A tryptophan on an extended helix is the most distinctive residue of this site on the target, a tail assembly chaperone. Every effect on binding described here is a prediction, since structures and outcomes alike are computed rather than measured.

Target sequence: MSIKDLIAKQRAELETVVEQGVDVVLGGELVTLTFSKALPDEWDALMATNPPRQGVKGDAAIGYNAKAVSRVYPNVSANGEKLDAETWGELFGVLDSVHRNNVEAVIWGINVNDALVQLVELGKARADQK

Starting minibinder, 73 residues: MKYFEEENLTYKEQFAQYLLEQMEKEMKDEPGYEEIIEKVLKKFKETGVLRLDMSNSKIQYAFGQAMNILRNQ

The target's tryptophan, Trp108, meets binder residues Leu52, Met54 and Phe63. Farther along the same target helix, Leu116, Val117 and Val120 form a hydrophobic patch under the binder's Val49. The binder's first and third helices reach another part of the target, from Val56 to Ile62.

In trial 1, the replacement V49I is predicted to impair binding. The binder's Val49 sits in a loop, against the hydrophobic patch. Isoleucine is only slightly larger, yet the variant cannot be placed reliably on the target. A tight fit is a plausible reason, though there are no new contacts to confirm it. The starting design is kept.

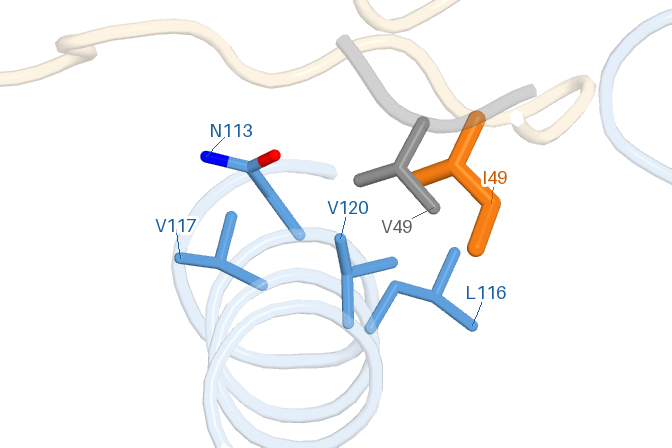
V49I near target residues Leu116, Val117 and Val120, with the old side chain gray, the new one orange and the target's residues blue. Here and below, any dashes link polar atoms that lie close in one sampled model; the text counts only contacts that most of the models share.

Trial 2 combines Q14M and R71D, for a predicted gain. In the binder's first helix, Gln14 only grazes the target's Lys57, and Met14 makes no lasting contact. In its third helix, Arg71 forms a hydrogen bond with target Asn101 and a salt bridge with Glu104, but lies near the target's positive Arg53. Asp71 instead hydrogen-bonds to the target backbone at Lys57 and Gly58, and the binder's Gln73 also engages Lys57.

A short carboxylate suits backbone NH groups and would remove the repulsion, so R71D may explain the gain, although this trial cannot separate the replacements. Both are carried forward.

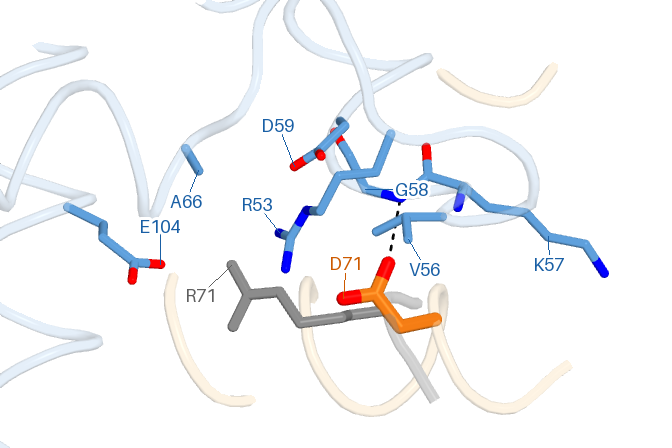
R71D with target residues Arg53, Lys57, Gly58 and Glu104.

The predicted effect of Y11P, in trial 3, is negative. Tyr11, in the binder's first helix, rests against the target's Lys57, Ala60 and Ala61, whereas proline reaches only the alanines. Among other shifts, the binder's Gln73 loses its hydrogen bond to Lys57. Proline covers less surface and lacks a backbone NH, and either property could matter. Tyr11 stays.

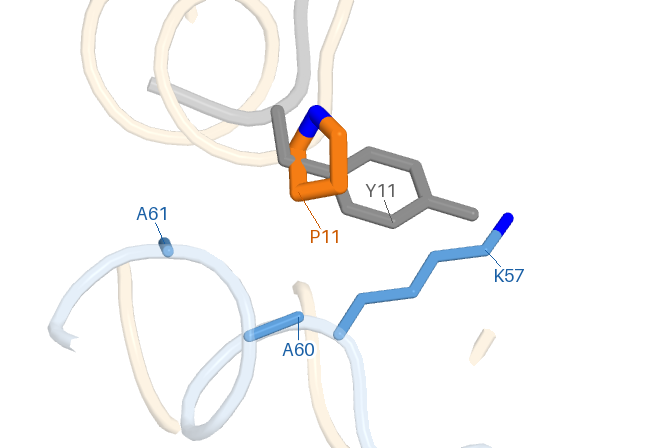
Y11P beside the target's Lys57, Ala60 and Ala61.

Trial 4 pairs L50V with L52K and gives a large predicted loss. In the binder's loop, Leu50 hydrogen-bonds through its backbone to target Asn113, and Leu52 lies against Trp108. The variant has no dependable modelled position. A charged lysine is probably a poor substitute for leucine on the tryptophan ring, but the branched valine could also disturb the loop. Neither is retained.

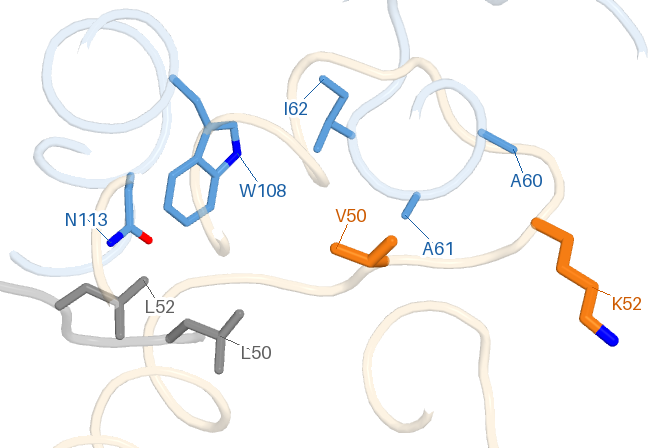
L50V and L52K, with the variant laid onto the earlier design's pose, near target residues Trp108 and Asn113.

In trial 5, V49I and L70F together are predicted to diminish binding sharply. Leu70, in the binder's third helix, normally contacts the target's Lys57 and Gly58, but this variant's placement is too uncertain to show new contacts. V49I is already unfavorable in the starting design, so the phenylalanine's share is unknown. The pair is dropped.

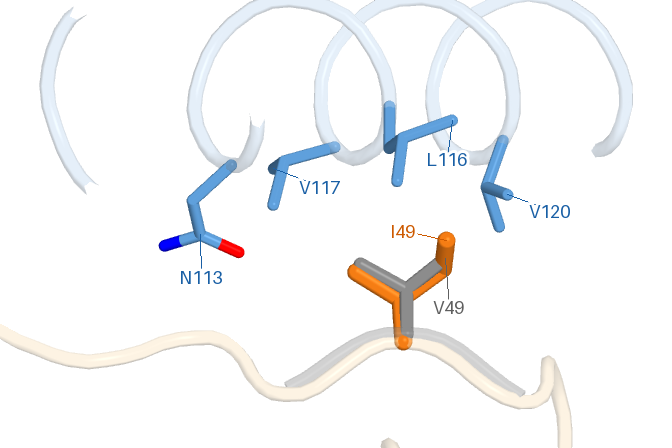
V49I with the target's Asn113, Leu116, Val117 and Val120.

D71F, in trial 6, is predicted to be strongly deleterious. The binder's Asp71 hydrogen-bonds to the target backbone at Lys57 and Gly58, which a phenyl ring cannot do. No convincing complex emerges, perhaps because a bulky, nonpolar group now faces a polar stretch of backbone. Asp71 remains.

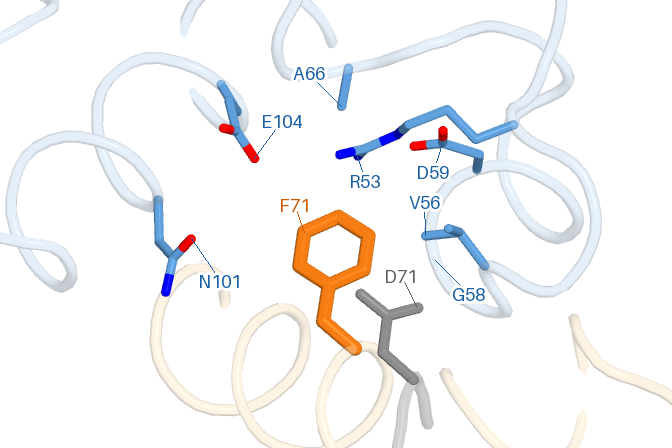
D71F among target residues Arg53, Val56, Gly58 and Glu104.

Trial 7 introduces K43E, which is predicted to boost binding. In the best design so far, Lys43 of the second helix only brushes the target's Val120 and Glu121. Glutamate forms a salt bridge with target Lys124, while the binder's Arg51 settles against Glu121. Reversing the charge appears to give a loosely engaged position a complementary partner. Glu43 joins Met14 and Asp71 in the best design so far.

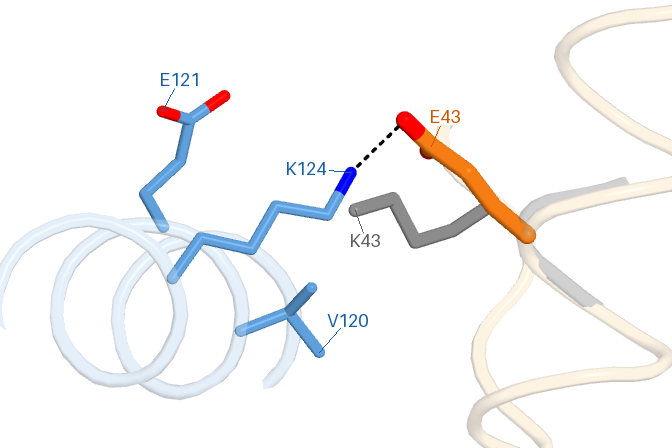
K43E with the target's Val120, Glu121 and Lys124.

With V49M, trial 8 brings a predicted loss. The binder's valine spans target residues Leu116, Val117 and Val120, but methionine touches only Leu116. A longer hydrophobic side chain does not necessarily cover more surface. Together with the isoleucine result, this suggests that the patch prefers the compact shape of valine, which is kept.

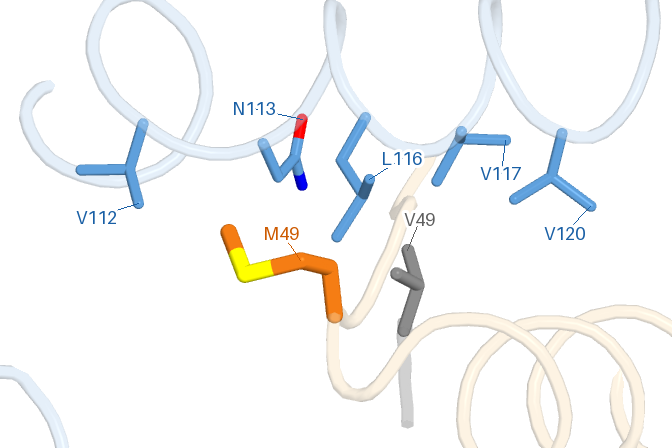
V49M beside target residues Leu116, Val117 and Val120.

Trial 9 makes Q60F and L70R, and the predicted effect is strongly negative. Both positions lie in the binder's third helix. Gln60 hydrogen-bonds to the backbone of target Gly21 and leans on Asn102 and Val106, while Leu70 covers the target's Lys57 and Gly58. The variant finds no reliable orientation. Phenylalanine cannot supply that hydrogen bond, and arginine would bring positive charge toward Lys57, so either could contribute. Both are set aside.

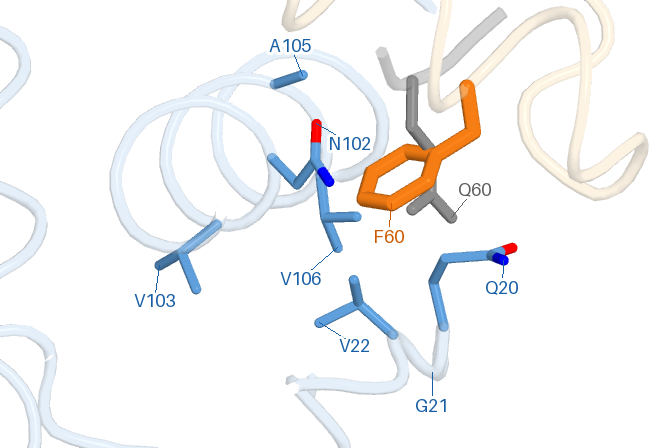
Q60F with the target's Gly21, Asn102 and Val106.

L50Y and L70F, in trial 10, are predicted to impair binding severely. The binder's Tyr50 preserves the backbone hydrogen bond to target Asn113 and adds contact with Trp108. Its Phe70 still touches target Lys57 but no longer Gly58. Elsewhere, binder residues Met54 and Met67 leave the target's Trp108 and Ile62, respectively, and the binder's Gln73 loses its hydrogen bond. The larger rings may displace their neighbors, so an added contact has to be judged against the whole interface. Both leucines stay.

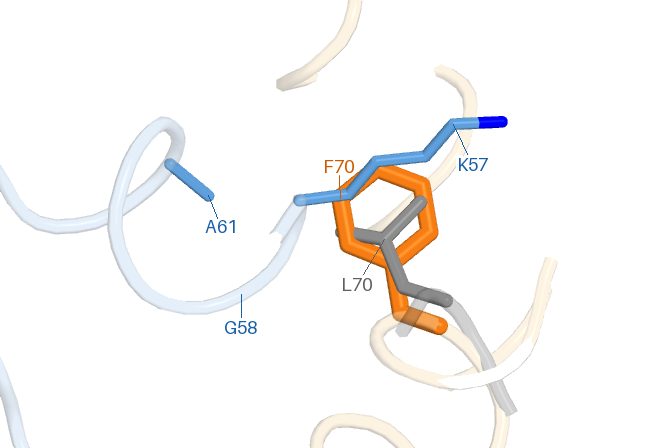
L70F near target residues Lys57, Gly58 and Ala61.

In trial 11, Y11Q with D71S is predicted to be deleterious. The binder's Gln11 merely skims target residues Lys57, Ala60 and Ala61, which tyrosine covers. Ser71 retains the hydrogen bond that Asp71 makes to the target's Gly58 backbone, but binder Gln73 comes away from Lys57. The missing ring, the missing negative charge or both may be responsible. The best design so far is unchanged.

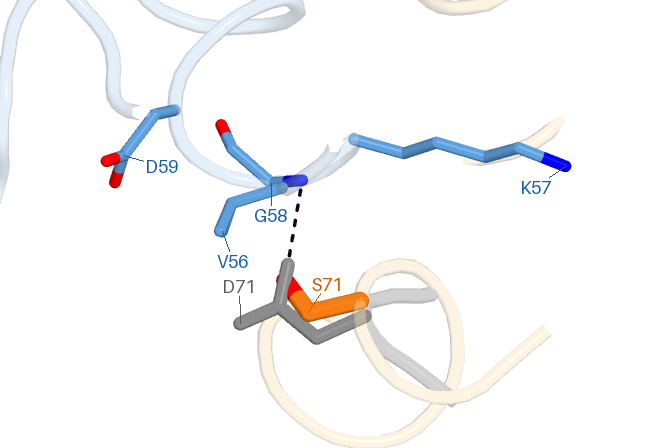
D71S with the target's Val56, Lys57, Gly58 and Asp59.

Trial 12, M54L, is predicted to improve binding. Met54, in the binder's loop, contacts the target's Gln20, Ala105 and Trp108, with a backbone hydrogen bond to Gln20. Leucine keeps only the contact with Trp108, and the binder's Glu43 now lies near the like charge of target Glu121. These contacts do not explain the gain, although leucine's lower flexibility might help. Leu54 is carried forward.

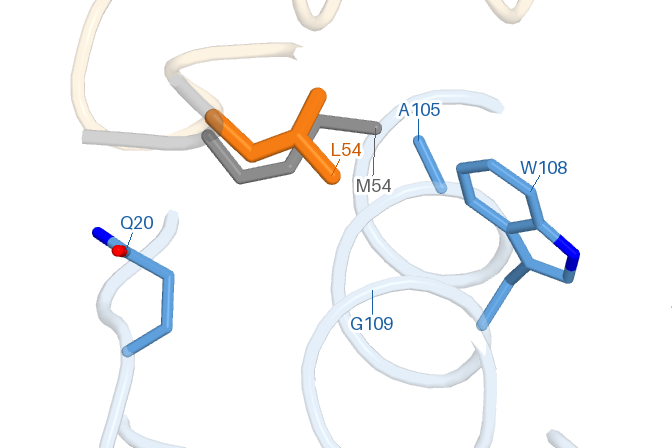
M54L beside target residues Gln20, Ala105 and Trp108.

A large predicted loss follows L70E in trial 13. Where the binder's leucine sits against target Lys57 and Gly58, glutamate makes only glancing contact with Gly55 and Lys57, and forms no salt bridge. Other contacts rearrange, with binder Leu52 leaving target Trp108. Nonpolar contact seems to matter more here than an opposite charge, which is reasonable because much of a lysine side chain is hydrocarbon. Leu70 is retained.

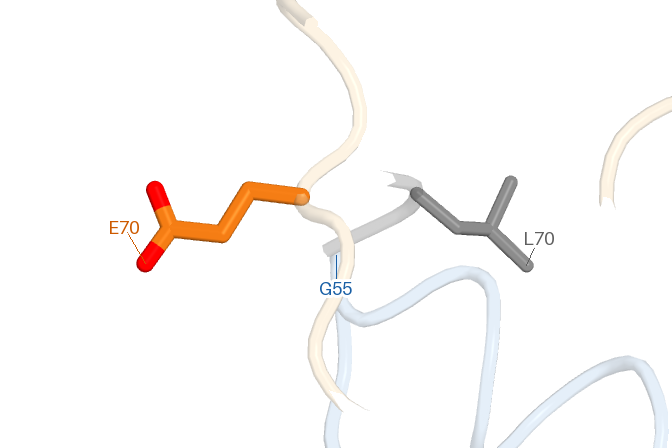
L70E, with the old binder laid onto the new pose, near the target's Gly55.

In trial 14, D71K is predicted to diminish binding greatly. The binder's lysine gives up the hydrogen bond to target Gly58 for one to Asn101 and a salt bridge with Glu104. Like the original arginine, it also approaches the target's Arg53, and binder Gln73 loses its hydrogen bond to Lys57. Repulsion and lost backbone bonds apparently outweigh the new salt bridge, so aspartate is kept.

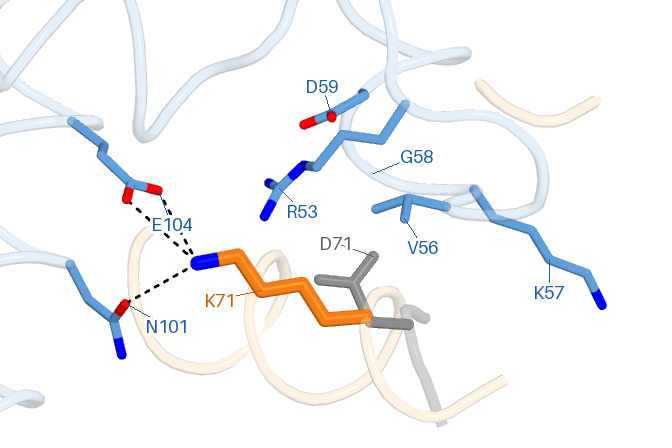
D71K among target residues Arg53, Gly58, Asn101 and Glu104.

Trial 15 joins G64L to D71N, with a strongly negative predicted effect. Gly64, in the binder's third helix, lies just within reach of target Asn101, and leucine may crowd that space. Asparagine resembles the binder's Asp71 in shape but lacks its charge, which could weaken the hydrogen bond to target Gly58. The modelled complex is too uncertain to distinguish these possibilities, and neither replacement is adopted.

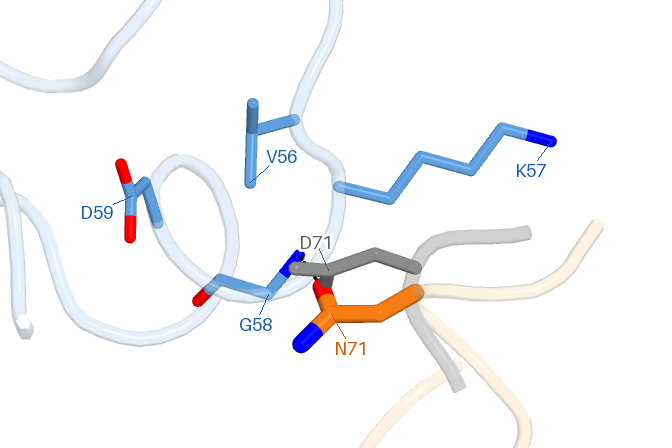
D71N beside the target's Val56, Lys57, Gly58 and Asp59.

E43Q and L50Q, in trial 16, produce a large predicted loss. The binder's neutral Gln43 loses the salt bridge to target Lys124 and the contact with Val120, while its Gln50 keeps the backbone hydrogen bond to Asn113. Binder residues Val49 and Leu54 also slip off the target's Val120 and Trp108, respectively. This agrees with a useful charge at position 43, though L50Q may itself loosen the loop. Both are discarded.

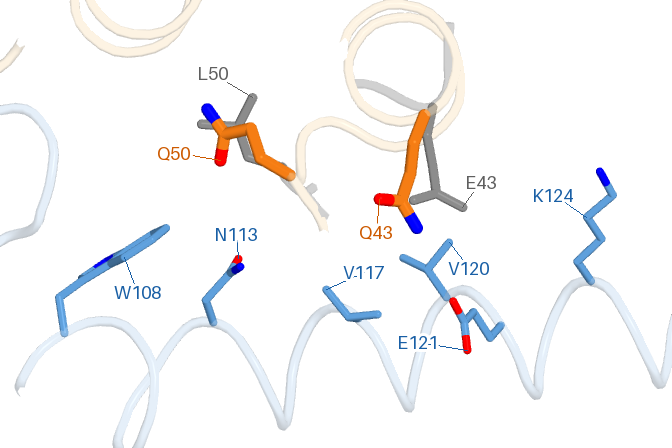
E43Q and L50Q with target residues Trp108, Asn113, Val120, Glu121 and Lys124.

Trial 17 makes Q60F alone, and it is predicted to be highly deleterious. The binder loses the amide that hydrogen-bonds to the target's Gly21 backbone, and it no longer has a well-defined place on the target. The lost bond or the ring's bulk beside target Asn102 and Val106 could be the cause. Q60F thus gives a large predicted loss even without L70R, and Gln60 stays.

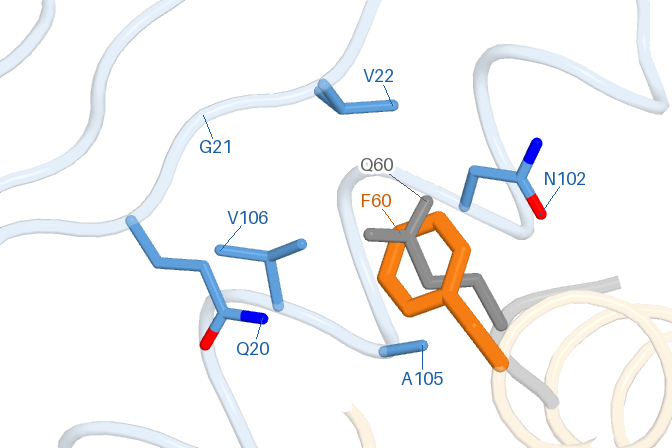
Q60F near target residues Gly21, Val22, Asn102 and Val106.

In trial 18, L54Q and S55Y are predicted to impair binding greatly. In the binder's loop, Leu54 rests on target Trp108, and Ser55 scarcely reaches target Gln20. The variant yields no trustworthy arrangement. A polar amide may suit the tryptophan poorly, or tyrosine may be too large for its position. Neither is carried forward.

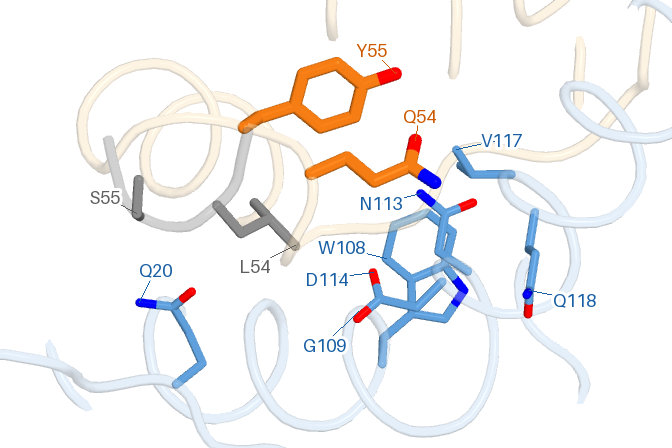
L54Q and S55Y, with the variant laid onto the earlier design's pose, near the target's Gln20, Trp108 and Asn113.

For D71V, in trial 19, the predicted effect is strongly negative. Valine's side chain cannot reproduce the hydrogen bond from binder Asp71 to the target's Gly58 backbone, and the variant's placement is unresolved. Since valine fares badly, as does the much larger phenylalanine, missing polarity seems a likelier cause than bulk alone. Asp71 is kept.

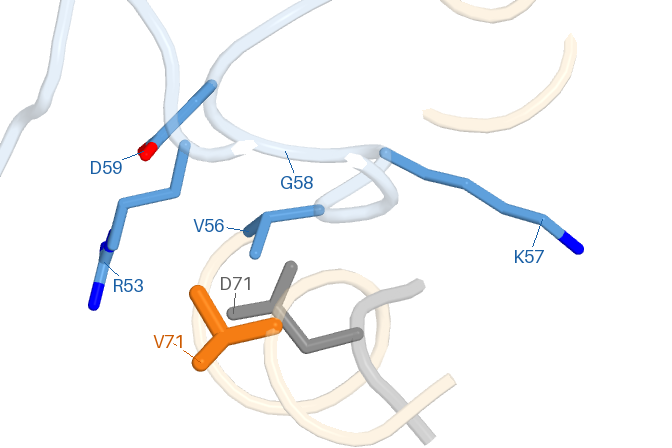
D71V with target residues Arg53, Val56, Lys57 and Gly58.

The best design overall is that of trial 12, which carries Q14M, K43E, M54L and R71D. It shows a large predicted gain over the start, and its interface is modelled with confidence.

Final sequence: MKYFEEENLTYKEMFAQYLLEQMEKEMKDEPGYEEIIEKVLKEFKETGVLRLDLSNSKIQYAFGQAMNILDNQ

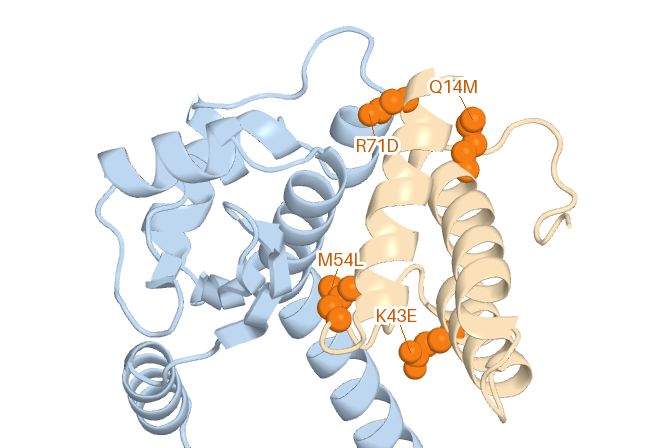
The whole final complex, with the target pale blue, the binder pale orange and the side chains that differ from the start as orange spheres.

Around the target's Lys57 and Gly58, the predictions favor aspartate at binder position 71 to accept a backbone hydrogen bond, with Leu70 and Tyr11 covering the neighboring surface. Along the target's extended helix, they favor a compact valine at binder position 49 and glutamate at 43, facing target Lys124. The target's Trp108 is met by the binder's hydrophobic Leu52, Leu54 and Phe63, with leucine preferred to methionine at 54, and the target's Gly21 backbone by the amide of binder Gln60. The binder's Thr47, Arg51, Tyr61, Phe63, Met67 and Gln73 all make contacts but are never varied, and Met14 has no demonstrated role of its own.

The predictions disfavor positive or hydrophobic side chains at binder position 71, larger ones at 49, phenylalanine at 60, glutamate at 70 and proline at 11. Overall, they favor closely fitting nonpolar side chains on the target's hydrophobic surfaces, and polar partners where its backbone is exposed.